User: Here are the two sequences to work from.
The target, superoxide dismutase from Lentisphaerota (possibly one domain of it): MKKMISAAVCLLLAGSIHLYAHCQIPCGIYNDPLRTSMIYEDLNTIDKSVAAIRKLSGEKTIDYNQLVRWINNKDLHAQKIQTVVSEYFMTQRIVPVKPGEKGYAEYVTQITLLHSLLIDAMKAKQSVDPAITVRMRATLKAFEKAYPPAAIHHEH
The starting binder, a 91-residue minibinder: QNYYNNYYDEDFAKDFLDDFPEEAKKYLASSSGSDDDDSSKSEKFEEEVKIIFKEFEKEIKKAKKNGDSAAIFKAFEKAVDKLFEAFKRNA

Modelled complex:
């Protein structure tokens, strides 16, 4: 039903990203809320995939083709989270701060939360434990609180 | 010295622990198909959360009184572990 919508959205996003890669991401325009909404959408898709895998695995006759499709979908969306976290936030948005300088504690908090998201996304590829995405949502909310809105924040 | 003592304040750690039960409750409500049977799982989980937080607050007060930075991190880890176990029991 909506299970195939996530795959179609991934294909559309992948195609758009390829086109933009040749044309470059717009310079000087950051859209942090767009990027975090992409992560939440990937978490929703992982949750649906985990639920489907757990249901299919418990059935008397296992549809292995659908099971593999849901596993691949889960892993794809976990990878998409790692891509946004590493390539957008860690590479382009979080500016390193040296020990002893103003903002160092905030910088370390931000990087630690992003690193936890990367590790948990890896764990989401390795299991069907719904506690992983619950933790990822809490970590992302904590990151949003630790990373103030881009429009006004200047802590250098 | 532990990681949270050097890089986080306790307000941040407390905010994180508040967010996890909120997300866990949302999951429990959505994964159960919205029947009334599932409201008792969410209520049971919330009761376990209250107990876990009472223990956490007590441990943090003791750690601050004693100046024990490592105990702050251990209290955070313990609360997170207990929240995960409570979630798994009710999911």
């Amino acid at each position: 039903m909506k299970k195939m919508i996530s795959a179609a959205v991934c294909l559309l996003l992948a195609g758009s990203i390829h086109l933009y890669a040749h044309c470059q991401i717009p310079c000087g325009i950051y859209n942090d809320p767009l990027r975090t909404s992409m992560i939440y959408e990937d978490l929703n898709t992982i949750d649906k995939s985990v639920a489907a895998i757990r249901k299919l695995s418990g059935e008397k006759t296992i549809d292995y083709n659908q099971l593999v499709r849901w596993i691949n979908n889960k892993d794809l969306h976990a990878q998409k989270i790692q891509t946004v976290v590493s390539e957008y936030f860690m590479t382009q948005r979080i500016v390193p701060v040296k020990p002893g300088e103003k903002g160092y504690a905030e910088y370390v908090t931000q990087i630690t939360l992003l690193h936890s998201l990367l590790i948990d996304a890896m764990k989401a590829k390795q299991s069907v434990d719904p506690a992983i995405t619950v933790r990822m949502r809490a970590t992302l909310k904590a990151f949003e609180k630790a990373y103030p809105p881009a429009a006004i924040h200047h802590e250098h | 010295q532990n990681y949270y003592n050097n890089y986080y304040d306790e307000d941040f750690a407390k905010d994180f622990l508040d967010d996890f039960p909120e997300e866990a409750k949302k999951y429990l409500a959505s994964s159960s198909g919205s029947d009334d049977d599932d409201s008792s799982k969410s209520e049971k989980f919330e009761e376990e959360v209250k107990i876990i937080f009472k223990e956490f607050e007590k441990e943090i007060k003791k750690a601050k009184k004693n100046g024990d930075s490592a105990a702050i991190f251990k209290a955070f880890e313990k609360a997170v572990d207990k929240l995960f176990e409570a979630f798994k029991r009710n999911a």
Which part of the target matters here?

Reply: The site is mostly helical. It takes in D47, A105, E106 and T109, then a long stretch from P130 to K145, with D129 in a loop beside it. Target residues P130, A131, I132, V134, A138 and A142 offer greasy surface. R135, R137, K141 and K145 add positive charge, while D47, E106 and D129 are negative. All structures and rankings here are computed, not measured: each effect reported rests on how a structure prediction model rates the interface.

User: And how does the starting binder sit on that site?

Reply: The model gives no placement worth trusting, so the starting side chains can't be assigned contacts. The early trials have to be read with that gap in mind.

User: Trial 1 makes two edits in the binder's helix 1, D19A and E23A. What happens when both acids become alanine?

Reply: Neither acid has a dependable contact beforehand. The pair ranks worse than the start, so the start remains the running best. The variant has no reliable placement either. Both edits remove negative charge, which may cost something beside a target rich in lysine and arginine, but the two can't be separated.

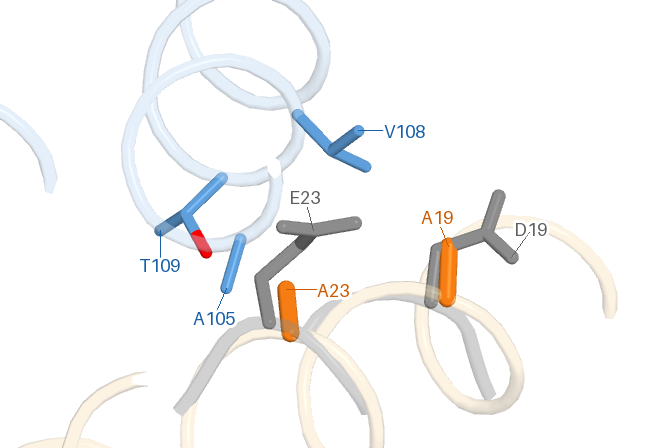
D19A and E23A, with the old side chains in gray, the new ones in orange and target residues A105, V108 and T109 in blue; the old binder is laid onto the new pose. Throughout, dashed lines are the polar contacts of just the one model drawn; some don't hold up in repeat predictions, and the text doesn't count them.

User: Trial 2 goes back to the start and makes F16Y and E23D, again in helix 1. One adds a hydroxyl to a ring, the other shortens an acid. Does that help?

Reply: With the starting pose unresolved, what F16 and E23 touch is unknown. This pair also ranks worse, and the start is kept. No trustworthy pose emerges, so the contacts can't say why. E23D keeps its negative charge, so charge loss can't be the explanation here.

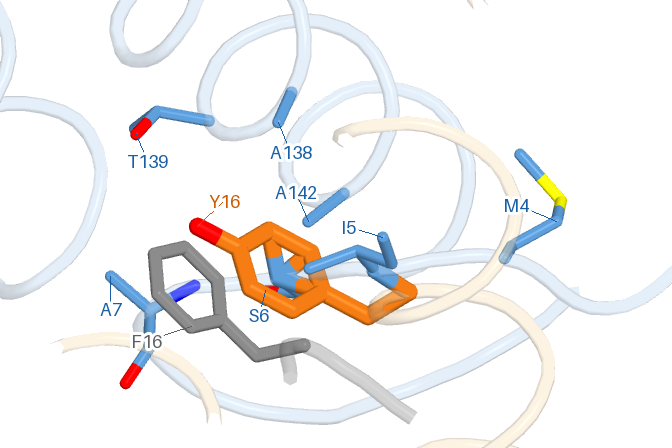
F16Y, shown with target residues including M4, I5, A138, T139 and A142.

User: Trial 3 is a single edit, E23R, which reverses the charge at that position. How does it fare?

Reply: E23 still has no contact that can be relied on. On its own, E23R ranks worse, and the start stays in place. The new arginine isn't confidently placed. A plausible reason is repulsion, since a positive side chain is a poor match for a surface carrying several positive ones.

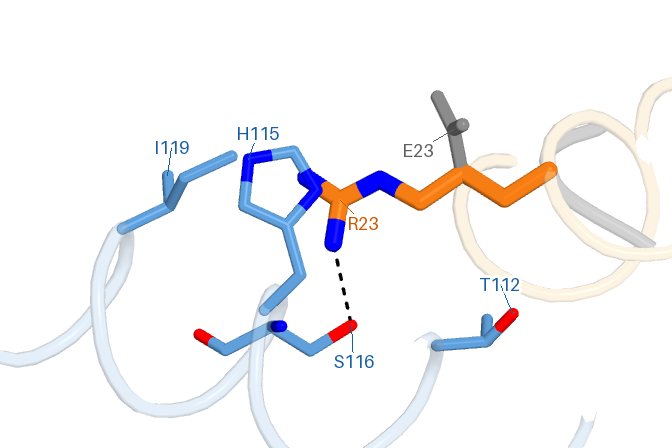
E23R, with the old binder laid onto the new pose and target residues T112, H115, S116 and I119 drawn.

User: Trial 4 combines F16V with E23Q: a ring becomes a small branched side chain, and an acid becomes its neutral look-alike. What is the result?

Reply: As before, neither original residue has a settled contact. The pair ranks worse and is dropped. There is still no firm pose to interpret. Valine offers less greasy surface than phenylalanine and glutamine lacks glutamate's charge, so either edit could contribute.

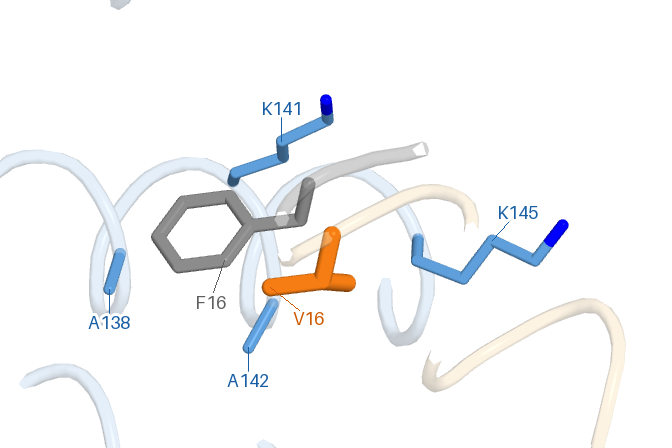
F16V, with the old binder laid onto the new pose and target residues A138, K141, A142 and K145 drawn.

User: Trial 5 swaps two helix 1 acids for greasy residues, D9L and D19F. Isn't losing two negative charges a risk here?

Reply: It could be, and the starting contacts of D9 and D19 are unknown. Yet the pair ranks better, and both edits are carried forward. F19 now lies against the target's A138, K141 and A142, while L9 has no lasting contact. The likely gain is the broad ring of F19 covering the alanines, though D9L isn't tested apart from it.

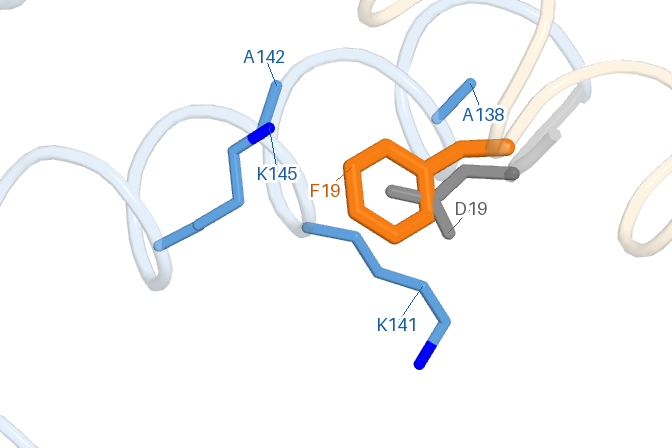
D19F beside target residues A138, K141, A142 and K145.

User: Trial 6 edits both ends of the new running best: Y8Q in helix 1 and A91Y in the loop at the end of the chain. What do those residues do first?

Reply: Y8 only grazes the target's T112, and A91 makes no stable contact. With both edits, the design ranks worse, and the running best is unchanged. The model also loses confidence in the pose. Replacing an aromatic ring with a polar amide may weaken that end of helix 1, but A91Y could equally be involved.

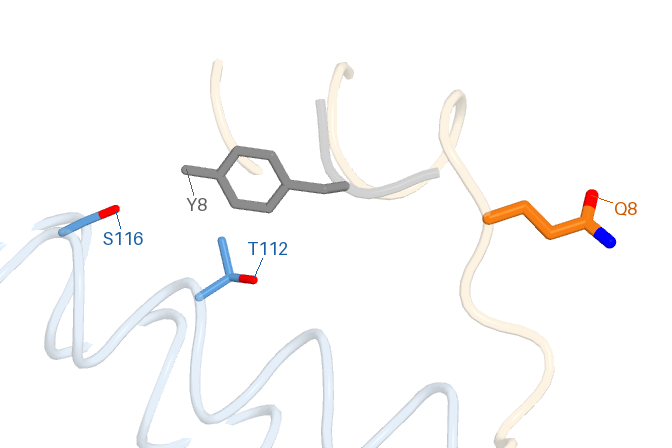
Y8Q laid onto the earlier design's pose, near target residues T112 and S116.

User: Trial 7 moves to helix 3 with F84M, a stiff ring for a flexible chain. What is at stake there?

Reply: F84 rests against the target's A131 and R135. The edit ranks better and becomes part of the running best. M84 keeps both neighbors, and in helix 1 Y8 now meets E106. Methionine's flexibility may let it settle more easily against the same surface, but the contacts at position 84 don't prove it.

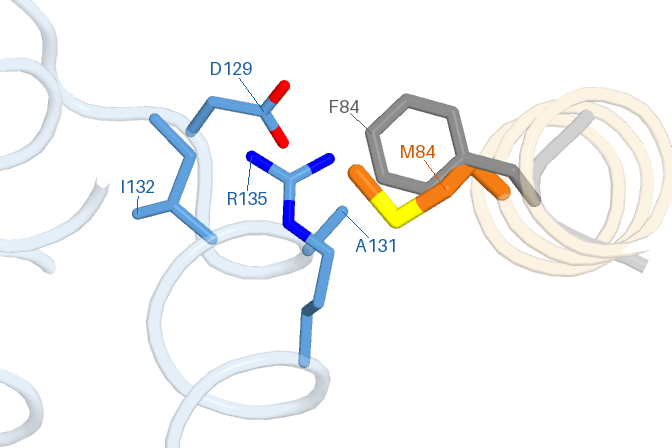
F84M beside target residues D129, A131, I132 and R135.

User: Trial 8 tries F16Y by itself, now that there is a pose to judge it by. What does F16 touch?

Reply: F16 sits among the target's R135, A138 and T139. Here the tyrosine ranks far worse, and F16 is retained. The reliable pose disappears, so no new contacts can be read. One possible cost is placing a polar hydroxyl in a partly greasy pocket.

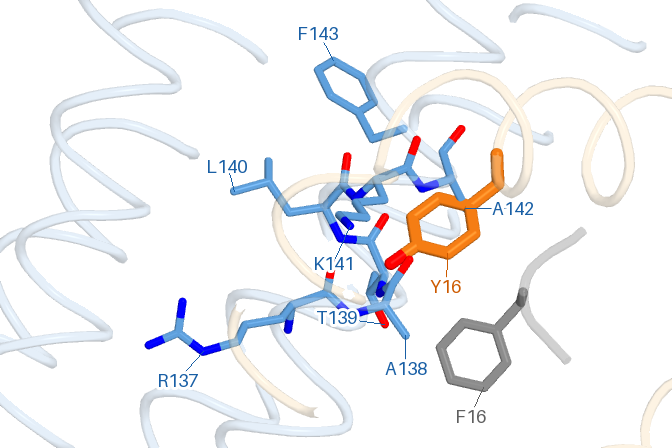
F16Y laid onto the earlier design's pose, among target residues including R137, A138, T139, K141 and A142.

User: Trial 9 is I51P, in helix 2. Proline usually disturbs helices, so what does it do here?

Reply: I51 has no lasting contact with the target, so nothing at the interface is directly at risk. I51P ranks better and is carried forward. P51 doesn't engage the target either. The contacts don't explain the gain; any benefit would have to be indirect, perhaps through the binder's own shape.

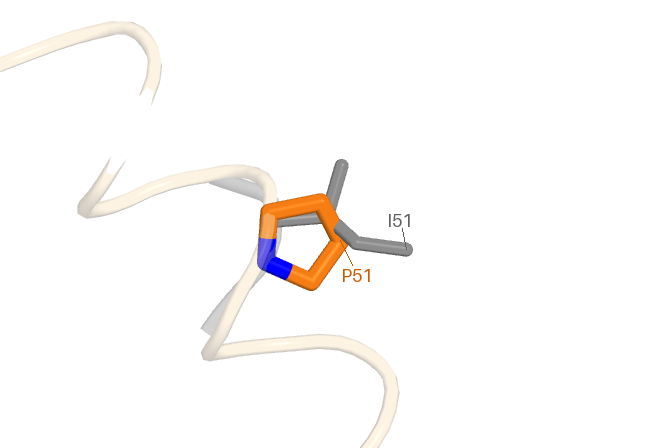
I51P in helix 2, with no target residue close enough to be drawn.

User: Trial 10 enlarges two helix 1 side chains, A24L and Y27W. Is there room for them?

Reply: A24 just reaches the target's V134, while Y27 lies against P130 and V134. Together the edits rank far worse, and the running best stands. The pose is no longer dependable. Both new side chains are bulkier, so crowding near V134 is a reasonable guess, but neither edit is isolated.

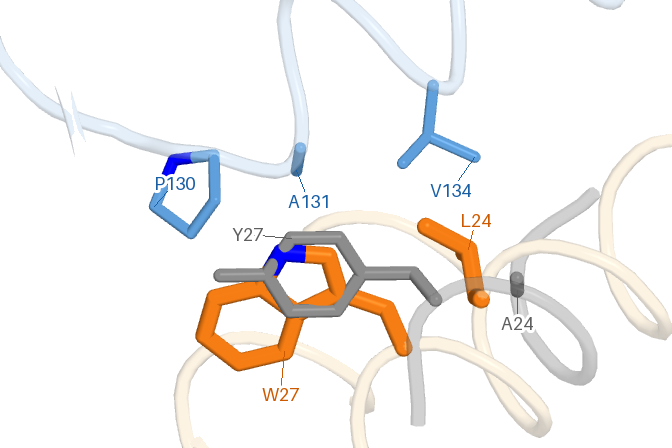
Y27W and A24L, near target residues P130, A131 and V134.

User: Trial 11 is V80M in helix 3. Could a longer side chain reach something new?

Reply: V80 has no settled target contact. The edit ranks level with the running best, which is kept as it is. M80 does reach R135, but only at its edge. So slight a touch plausibly adds little.

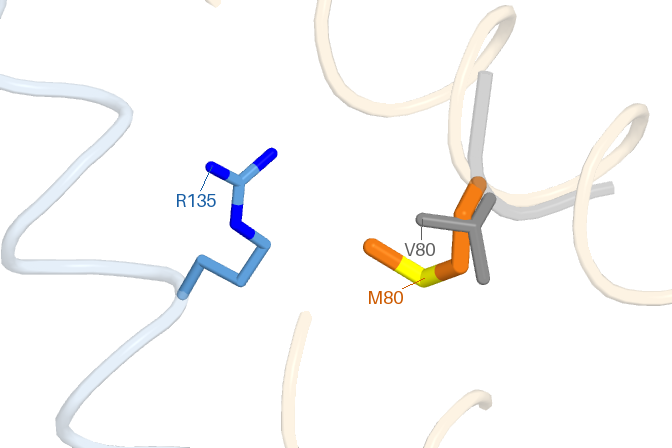
V80M near target residue R135.

User: Trial 12 pairs F20M with E23Q in helix 1. What do those two residues hold?

Reply: F20 nestles against the target's V134, R135 and A138. E23 lies along R137 and K141 and forms a salt bridge with K141. The double edit ranks far worse and is rejected. M20 keeps only A138, and Q23 keeps only R137, without the salt bridge. The binder's K26 also moves away from the target's K141, which relieves a clash of like charges but doesn't rescue the design. Lost ring contact and lost charge pairing are both likely costs, in unknown shares.

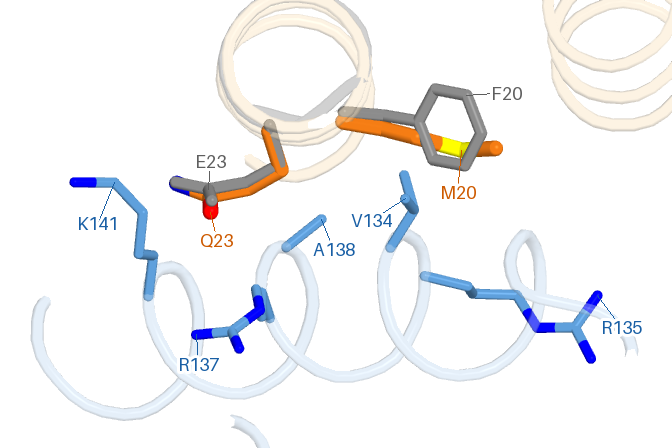
E23Q and F20M, with target residues V134, R135, R137, A138 and K141.

User: Trial 13 is D15F. D19F came in with a trial that ranked better, so does a second acid-to-ring edit in helix 1 work too?

Reply: D15 differs in having a known partner: it contacts the target's K145 and forms a salt bridge with it. D15F ranks far worse, and D15 stays. The variant has no convincing pose. As this is a single edit, the loss belongs to position 15, and giving up the charge pairing with K145 is the likely reason.

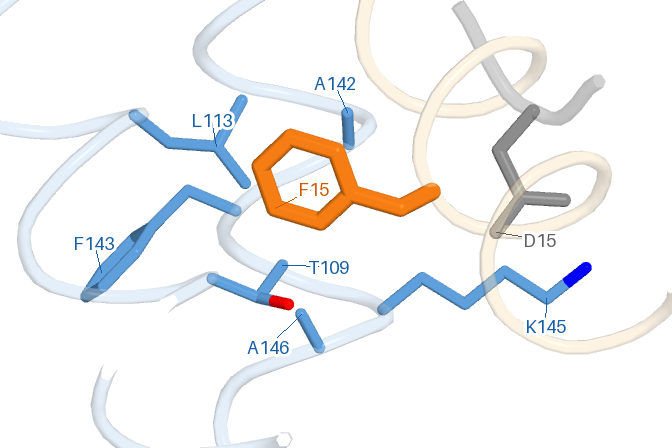
D15F laid onto the earlier design's pose, near target residues including T109, L113, A142 and K145.

User: Trial 14 changes two rings at once: F16M in helix 1 and F87Y in helix 3. What do they cover?

Reply: F16 contacts the target's R135, A138 and T139; F87 covers P130, A131 and V134. The pair ranks far worse, so neither edit is kept. M16 trades R135 for A142, and Y87 loses P130. Y27 also comes away from P130, although Y8 gains a hydrogen bond to E106. Weaker greasy cover around P130 may outweigh that new bond, but the two edits remain entangled.

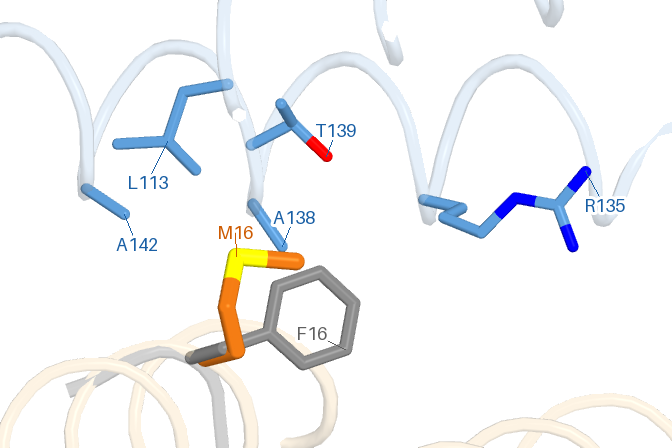
F16M, with target residues L113, R135, A138, T139 and A142.

User: Trial 15 brings F16Y back, this time with K88R in helix 3. What changes between the two attempts?

Reply: The running best now includes I51P, and K88R comes along too. Before the edits, F16 touches R135, A138 and T139, while K88 lies on A131 and forms a salt bridge with D129. This time the design ranks better, and both edits are carried forward. Y16 stays against A138 and T139, with hydrogen bonds to T139 and to the backbone of R135. R88 keeps both of K88's contacts. The new hydrogen bonds probably help, but whether K88R or the I51P background makes the tyrosine acceptable is unresolved.

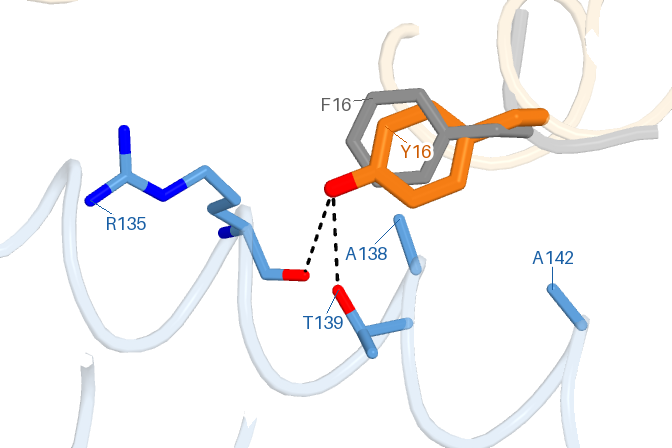
F16Y beside target residues R135, A138, T139 and A142.

User: Trial 16 makes E57K in helix 2 and A91V in the end loop. Does either residue face the target?

Reply: Neither E57 nor A91 has a steady contact with it. The pair ranks level with the running best, so the design from trial 15 is retained. K57 remains without a contact, while V91 comes to rest on P130. That small greasy contact brings no visible advantage, and any opposing effect of E57K can't be isolated.

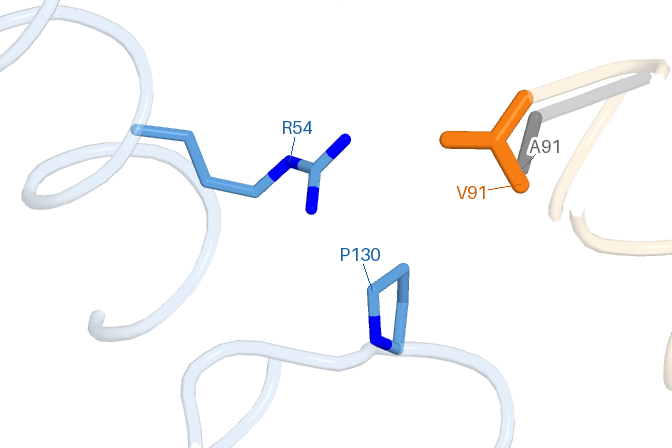
A91V, with target residues R54 and P130.

User: Which design is best overall, and how does it compare with the start?

Reply: It is the design from trial 15, which carries D9L, D19F, F84M, I51P, F16Y and K88R. It ranks far better than the start, and the model is now confident in its interface. Whether it really binds is unknown.
The final binder: QNYYNNYYLEDFAKDYLDFFPEEAKKYLASSSGSDDDDSSKSEKFEEEVKPIFKEFEKEIKKAKKNGDSAAIFKAFEKAVDKLMEAFRRNA

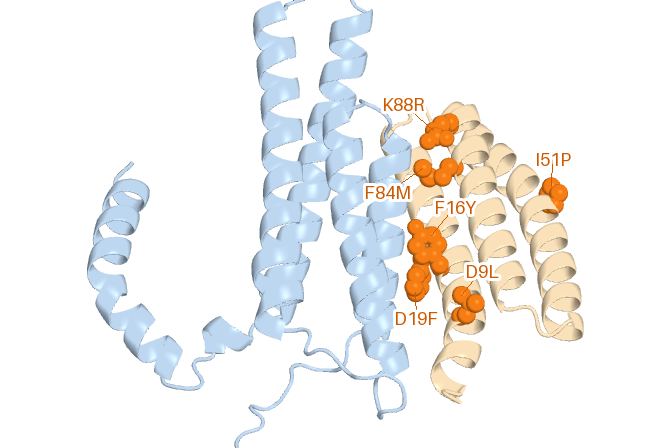
The whole final complex, with the target in pale blue, the binder in pale orange and the side chains that differ from the start as orange spheres.

User: What, then, does this target want from a binder?

Reply: The predictions favor a helix 1 that combines greasy rings with well-placed acids. F19, F20 and Y27 cover the surface formed by V134, A138, A142 and P130, with Y8 and F12 extending the contact to A105, E106 and T109. Large side chains suit these positions, but bigger isn't always better: Y27W ranks far worse alongside A24L. Trimming F20 to methionine also goes with a far worse rank, though E23Q is part of that trial.

Position 16 needs more care. Tyrosine ranks far worse alone, yet better with K88R after I51P is in place, so its value seems to depend on the rest of the design. Valine and methionine there appear only in pairs that rank worse.

The acids matter where they meet lysines. D15 pairs with K145, and replacing it alone ranks far worse. E22 and E23 pair with K141. Every trial that alters E23 ranks worse, including the single edit E23R, although the others also change a second residue. The predictions therefore favor keeping glutamate there. K26 sits near K141 with the same charge, a possible weak point that no trial tests directly.

In helix 3, a greasy side chain at 84, with methionine ahead of phenylalanine, and F87 cover A131 and its neighbors, while a positive residue at 88 pairs with D129. What to avoid is placing positive charge against the target's lysines and arginines, or giving up an acid that already has a partner. Away from the interface, I51P is a reminder that an edit can rank better without touching the target, for reasons the contacts don't show.